Client: What surface does this nanobody cover on its target, an MmcQ/YjbR family DNA-binding protein from Bacteroidota?

The target sequence is: MDIEAARTTTLAHFVAEEYDHFGRIAYRIPPKKAGGKPGRTFLTLWPDTGYAVLMLDADLQAGLLDHPSGAFGPHPSKWGAKGATIMLLEKVNVKIFHEAVGIAHAHAKR

The starting nanobody is: QVQLVESGGGLVQAGGSLRLSCAASGSVSNIYSMGWYRQAPGKQRELVAAISSGGNINYADSVKGRFTLSRDNAKNTVYLQMNSLKPEDTAVYYCNVLDRGFYWGQGTQVTVSS

Computed backbone of the complex, before any changes:
């Protein structure tokens, strides 16, 4: 799938606030009250590379790394060891995307 | 379809040095990241060092100041200079390339004896 489909799927299925993060499209848990502090970011989309980053912990990441799609890998930074996970949008359909983002969204609400 | 050729592992005494090399070939279109991960027995694979297409280098805290990653863009090759090696650096070291896919080398053993 592409970036536009990822944006559409995210906003259609998850309670999220979209914002710009240095040219990346980012999604965070919205504030509980209008004008309040936003929750944690759970997803970023990278238009230049065509991949997404899921904000997970190490245990949730481990559950995705052997996914049959081959779409998931640790982010190549020190945050990757803490659970930041690349999802290759080119290798996922809407169903796989929705399931993976759902894991990150639920994680961000805890 | 990217092929990775790793070299440079082996056995070394504590305090010694090794240099790892990883060359990417084949259908390389846009390499977003190249680097090294390692995995010791019973542990998860962890980042050692990686360089992005923009030249930013990320090191694991445990190797900062001892390991140096460098890249030859013309050859699509990264080098890991490992100095002041410690027994806890003993692991299988895997080259990783991220472009339109995740590509992993077969791994090279690094063993640091006390």
């Amino acid at each position: 799938m592409d970036i536009e489909a990822a944006r559409t799927t995210t906003l259609a299925h998850f309670v999220a606030e979209e914002y710009d993060h240095f040219g990346r499209i980012a999604y965070r848990i919205p504030p509980k009250k209008a004008g309040g502090k936003p929750g944690r970011t759970f997803l970023t989309l990278w238009p230049d590379t065509g991949y997404a980053v899921l904000m997970l912990d190490a245990d949730l990441q481990a559950g995705l790394l052997d996914h049959p799609s081959g779409a998931f890998g640790p982010h190549p930074s020190k945050w990757g060891a803490k659970g930041a996970t690349i999802m290759l949008l080119e290798k996922v359909n809407v169903k796989i995307f929705h399931e993976a983002v759902g894991i990150a969204h639920a994680h961000a609400k805890r | 379809q990217v092929q990775l050729v790793e070299s440079g592992g082996g056995l070394v005494q504590a305090g010694g040095s090794l240099r790892l090399s990883c060359a990417a070939s084949g259908s390389v279109s846009n390499i977003y990241s190249m680097g090294w991960y390692r995995q010791a027995p019973g542990k998860q694979r962890e980042l050692v060092a990686a360089i992005s297409s923009g030249g930013n280098i990320n090191y694991a805290d445990s190797v900062k100041g001892r390991f140096t990653l460098s890249r030859d863009n013309a050859k699509n090759t990264v080098y890991l200079q490992m100095n002041s090696l410690k027994p806890e650096d003993t692991a299988v070291y895997y080259c990783n390339v991220l472009d339109r896919g995740f590509y992993w080398g077969q791994g090279t053993q690094v063993t640091v004896s006390s």

Consultant: It covers a strand patch formed by the target's Phe72, Gly73, Pro74, Ile86 and Leu88, the adjoining loop bearing Pro76 and Ser77, and outlying residues such as Thr49 and Glu90. Numbering is sequential along each chain, with no antibody scheme. Every structure and effect described here is computed rather than measured.

Client: The first candidate is D99S in CDR3, where Asp99 makes no lasting contact. Is it a gain or a loss for binding?

Consultant: A predicted gain, so it becomes the incumbent. Ser99 only grazes the target's Leu88, but the binder's Tyr32 gains a hydrogen bond to the Thr49 backbone and its Arg100 packs against Glu90. Shedding an unpaired charge may help the loop settle.

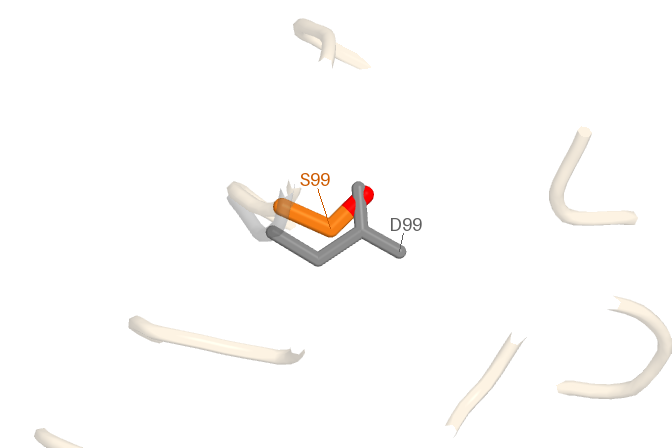
D99S, with the old side chain gray and the new one orange; target residues are blue in close-ups, though none is near enough here. Dashes in these pictures mark polar contacts in a single prediction; the discussion ignores those that don't recur across predictions.

Client: Ala50 in CDR2 rests on the target's Pro76. After A50L, how well does the nanobody bind?

Consultant: Probably far less well. No reliable binding pose emerges, which suggests too little room for leucine beside the proline.

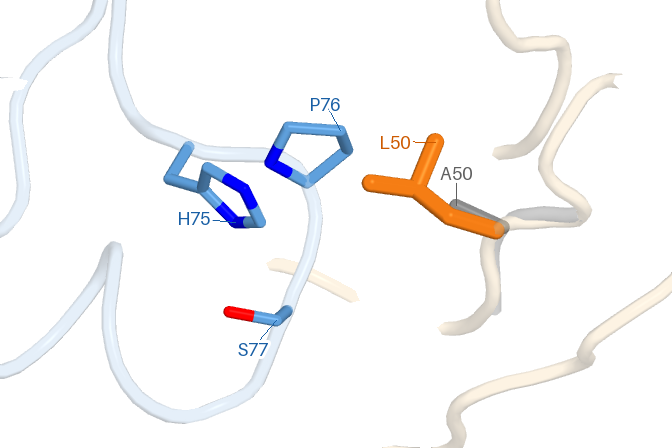
A50L laid onto the earlier pose, with target His75, Pro76 and Ser77.

Client: Gly101 in CDR3 brushes the target's Leu88 and Lys91. With G101Y, is binding tightened or loosened?

Consultant: Greatly loosened, by the look of the prediction. The nanobody has no convincing placement, perhaps because the ring crowds this edge of the site.

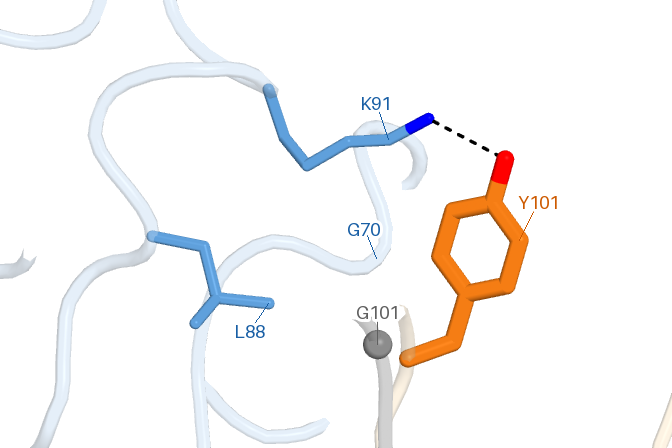
G101Y beside target Gly70, Leu88 and Lys91.

Client: Phe102 in CDR3 lies against the target's Phe72, Gly73, Ile86 and Leu88. Does F102Q reduce binding?

Consultant: Yes, sharply, as modelled, leaving no dependable pose. A polar amide is presumably a poor substitute for a flat ring on this hydrophobic patch.

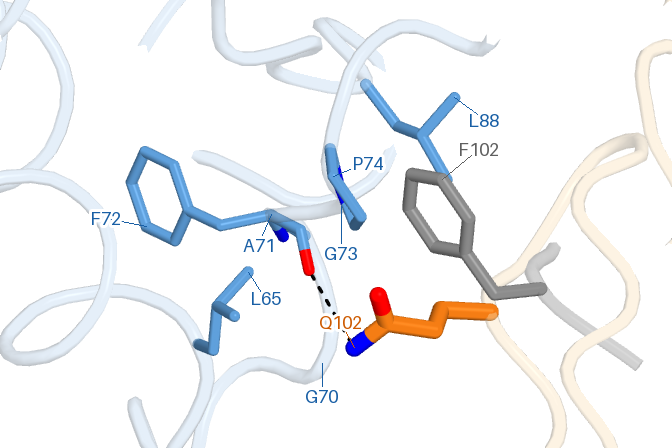
F102Q with target residues including Phe72, Gly73 and Leu88.

Client: Back at Gly101, near the target's Leu88 and Lys91, would you call G101D a gain or a loss?

Consultant: A computed gain, and it is carried forward. Asp101 packs against Lys91 and forms a salt bridge with it, so a compact, complementary charge seems to fit where tyrosine does not. The binder's Leu98 also reaches Pro76, and its Ser99 makes a backbone hydrogen bond to Tyr51, although the contacts gained with D99S go.

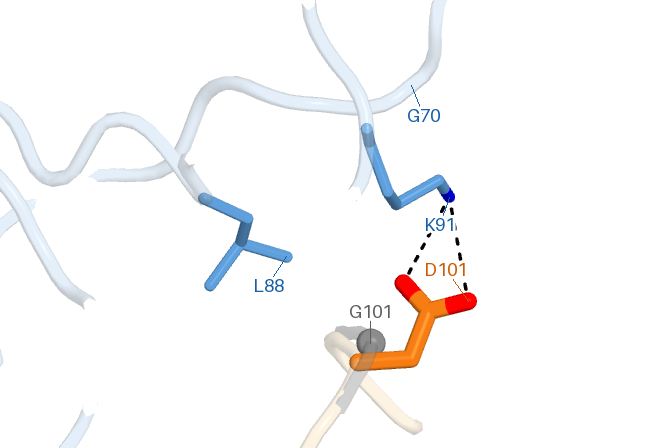
G101D beside target Gly70, Leu88 and Lys91.

Client: Ser52 in CDR2 has no consistent partner. How well does the S52I candidate bind?

Consultant: Probably better, making it the incumbent. Ile52 packs on the target's Pro76, and the binder's Asn58 hydrogen-bonds to that proline's backbone, while Leu98 loses touch with it. The branched hydrocarbon likely covers a nonpolar ring that serine leaves exposed.

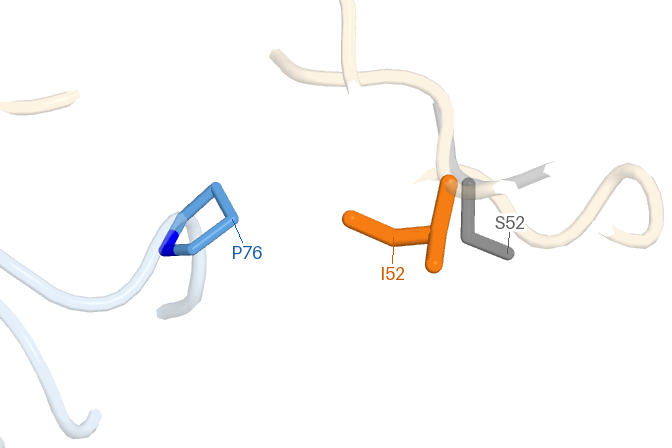
S52I beside target Pro76.

Client: The binder's Ala50 now only skims the target's Pro76. Does A50W tighten or loosen binding?

Consultant: It is predicted to loosen it greatly, with no credible pose. Together with leucine, this suggests that light contact here does not mean spare room.

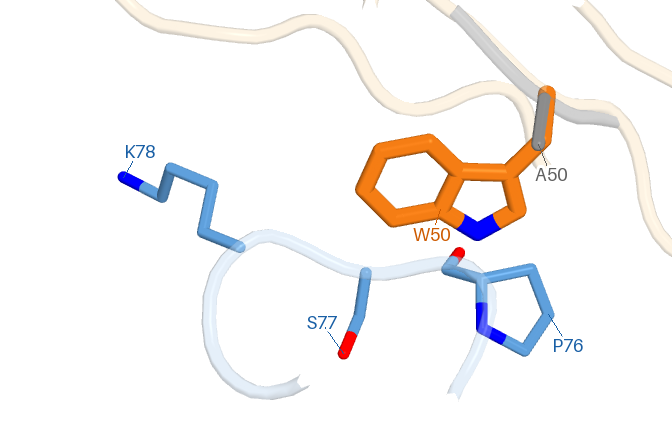
A50W laid onto the earlier pose, with target Pro76, Ser77 and Lys78.

Client: Ser33 in CDR1 also sits against the target's Pro76. Does S33N reduce binding?

Consultant: Yes, a large reduction is expected. Asn33 still touches Pro76, and the binder's Ala50 and Leu98 gain packing on Pro76 and Leu88 respectively. But its Tyr32 leaves Tyr51, its Tyr37 leaves Pro74, and its Asp61 loses a salt bridge to Lys78. Even modest extra bulk may shift the whole nanobody.

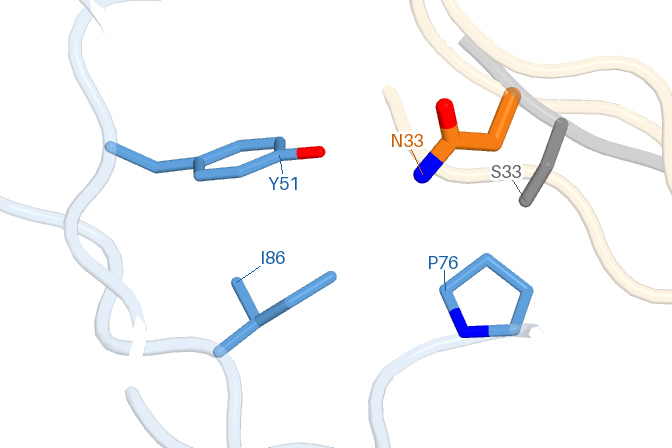
S33N with target Tyr51, Pro76 and Ile86.

Client: Y32D and F102Y come together. Tyr32 in CDR1 leans on the target's Thr49 and Tyr51, and Phe102 occupies the hydrophobic patch. Gain or loss?

Consultant: A large predicted loss. Asp32 touches and hydrogen-bonds to Tyr51 but gives up Thr49. Tyr102 hydrogen-bonds to the backbone of Gly73 and Pro74 but loses Phe72. The backbone bond to Tyr51 passes from the binder's Ser99 to Arg100. The new polar bonds may not repay the lost packing, though neither substitution can be singled out.

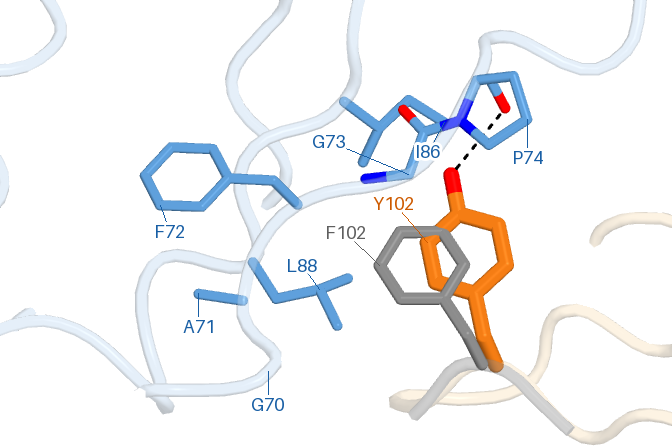
F102Y, from the pair with Y32D, beside target residues including Phe72, Gly73 and Pro74.

Client: Take the binder's Tyr32 alone, on the target's Thr49 and Tyr51. After Y32K, how well does it bind?

Consultant: Probably much less well, and no trustworthy pose appears. A flexible, charged chain likely cannot reproduce the ring's broad packing.

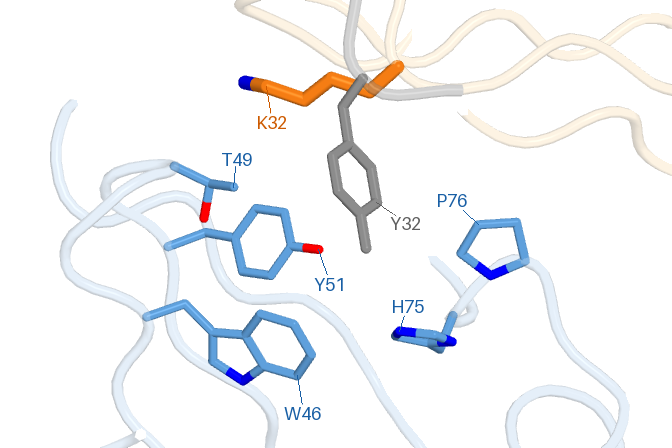
Y32K with target residues including Trp46, Thr49 and Tyr51.

Client: S53R and N56S change CDR2 residues that lack steady contacts. Is binding tightened or loosened?

Consultant: Tightened, according to the prediction, and both enter the incumbent. Arg53 forms a salt bridge with the target's Asp48, while Ser56 stays unengaged. That charge pair is the plausible cause, but neither substitution appears alone.

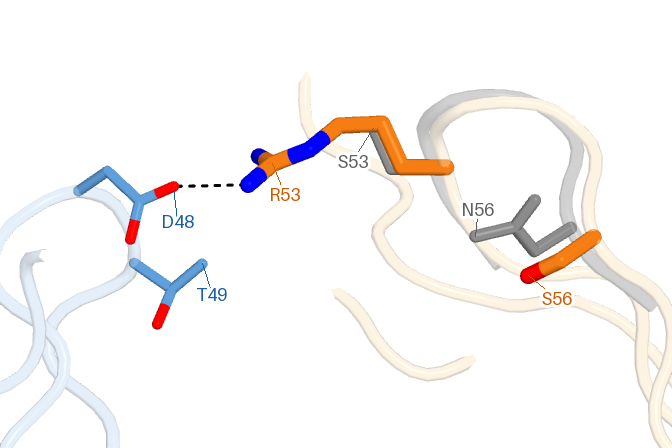
S53R and N56S, with target Asp48 and Thr49.

Client: Returning to the binder's Ser33, against the target's Pro76, does S33F reduce binding?

Consultant: Yes, heavily, as computed. Phe33 packs on Pro76 and Ile86, and the binder's Leu47 and Leu98 add contacts. However, its Tyr32 comes away from the target's Trp46 and Tyr51, and its Arg53 from Asp48. The ring may wedge that side of the interface open.

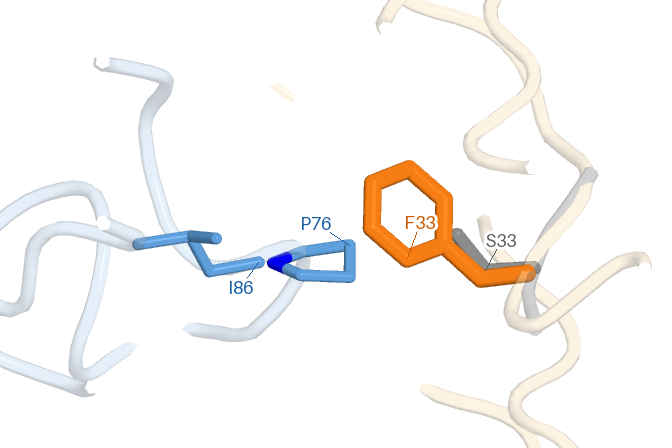
S33F beside target Pro76 and Ile86.

Client: F102L replaces the binder's ring on the target's Phe72, Gly73, Ile86 and Leu88. Do you see a gain or a loss?

Consultant: A large modelled loss, without a settled pose. Hydrophobicity alone seems insufficient, and the patch probably needs the ring's size and flatness.

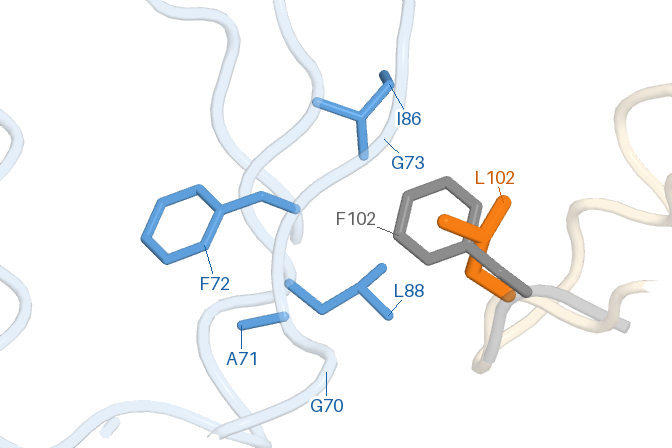
F102L with target residues including Phe72, Ile86 and Leu88.

Client: The binder's Ser99 bonds through its backbone to the target's Tyr51. After S99D restores aspartate, how well does it bind?

Consultant: Probably far less well. That bond survives, but the binder's Tyr32 loses Trp46 and its Arg53 loses Asp48. As in the first candidate, serine is favored, perhaps because an unpaired charge here disturbs the neighboring loops.

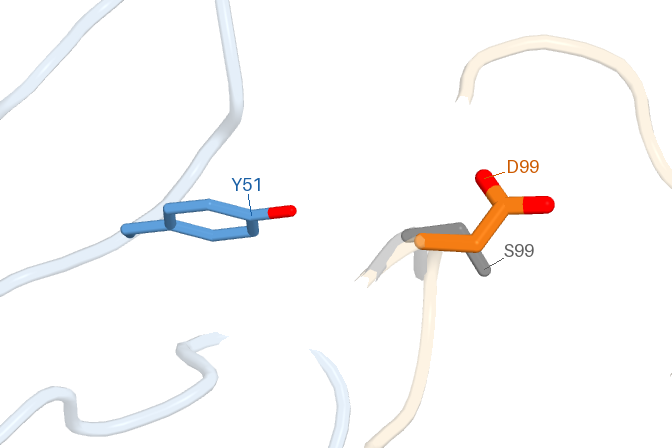
S99D beside target Tyr51.

Client: On the current incumbent, Phe102 still covers the target's hydrophobic patch. With F102Q here, is binding tightened or loosened?

Consultant: Greatly loosened in the prediction, again with no reliable pose. The contacts added elsewhere apparently cannot replace the ring.

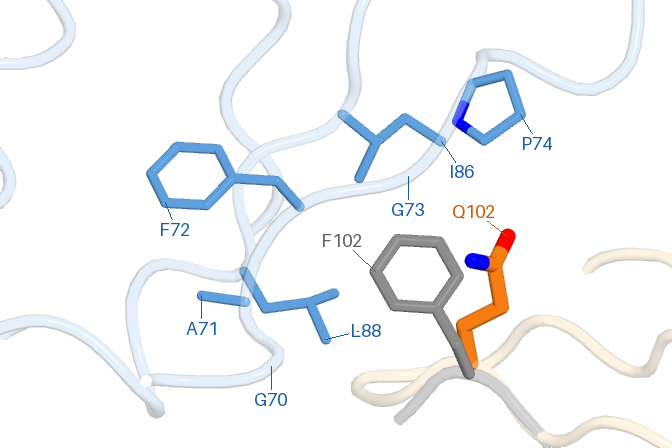
F102Q laid onto the earlier pose, with target residues including Phe72, Ile86 and Leu88.

Client: S33R puts arginine where the binder's Ser33 meets the target's Pro76. Does it reduce binding?

Consultant: Yes, a steep drop is expected, and no convincing pose is found. Like asparagine and phenylalanine, arginine is probably too large here.

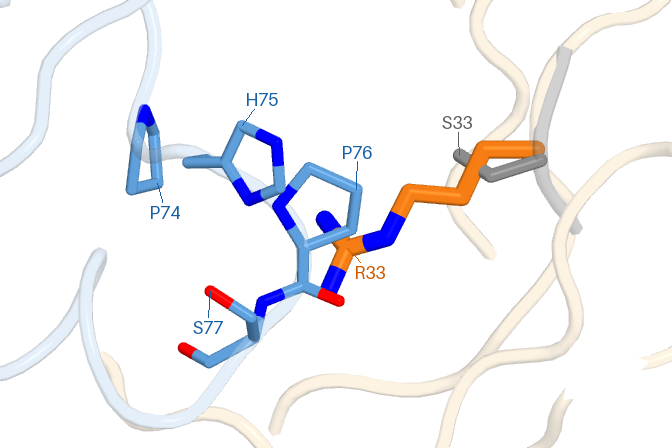
S33R laid onto the earlier pose, with target Pro74, His75, Pro76 and Ser77.

Client: Which design comes out best overall?

Consultant: The incumbent carrying S52I, S53R, N56S, D99S and G101D. It is predicted to bind far better than the start, with a confidently modelled interface.

Its sequence is: QVQLVESGGGLVQAGGSLRLSCAASGSVSNIYSMGWYRQAPGKQRELVAAIIRGGSINYADSVKGRFTLSRDNAKNTVYLQMNSLKPEDTAVYYCNVLSRDFYWGQGTQVTVSS

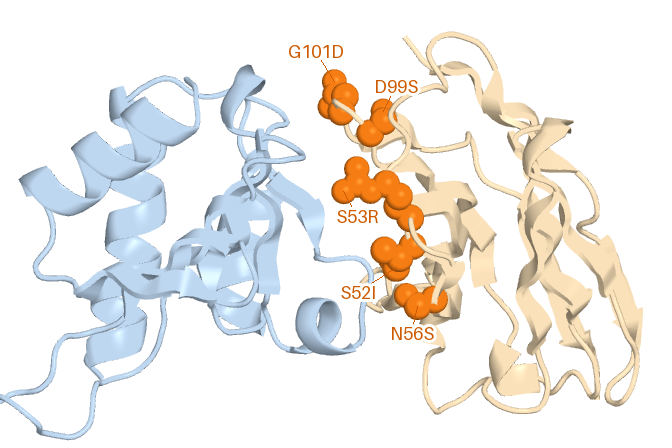
The final complex, with the target pale blue, the binder pale orange and the side chains that differ from the start as orange spheres.

Client: What does this target want from a binder?

Consultant: The predictions favor aromatic packing at both ends of the site: the binder's Phe102 on the target's Phe72, Gly73, Ile86 and Leu88, and its Tyr32 on Trp46, Thr49 and Tyr51. Around the target's Pro76, they favor small residues at binder positions 33 and 50, with hydrophobic cover from Ile52 and Leu98. At the rim they favor complementary charges, pairing the binder's Arg53, Asp61, Arg100 and Asp101 with the target's Asp48, Lys78, Glu90 and Lys91 respectively. Binder position 99 does better as serine than as aspartate.

They argue against enlarging binder positions 33 or 50, placing a bulky ring at 101, or giving up the rings at 32 and 102. Added contacts appear to be poor bargains when they displace the packing and salt bridges already there.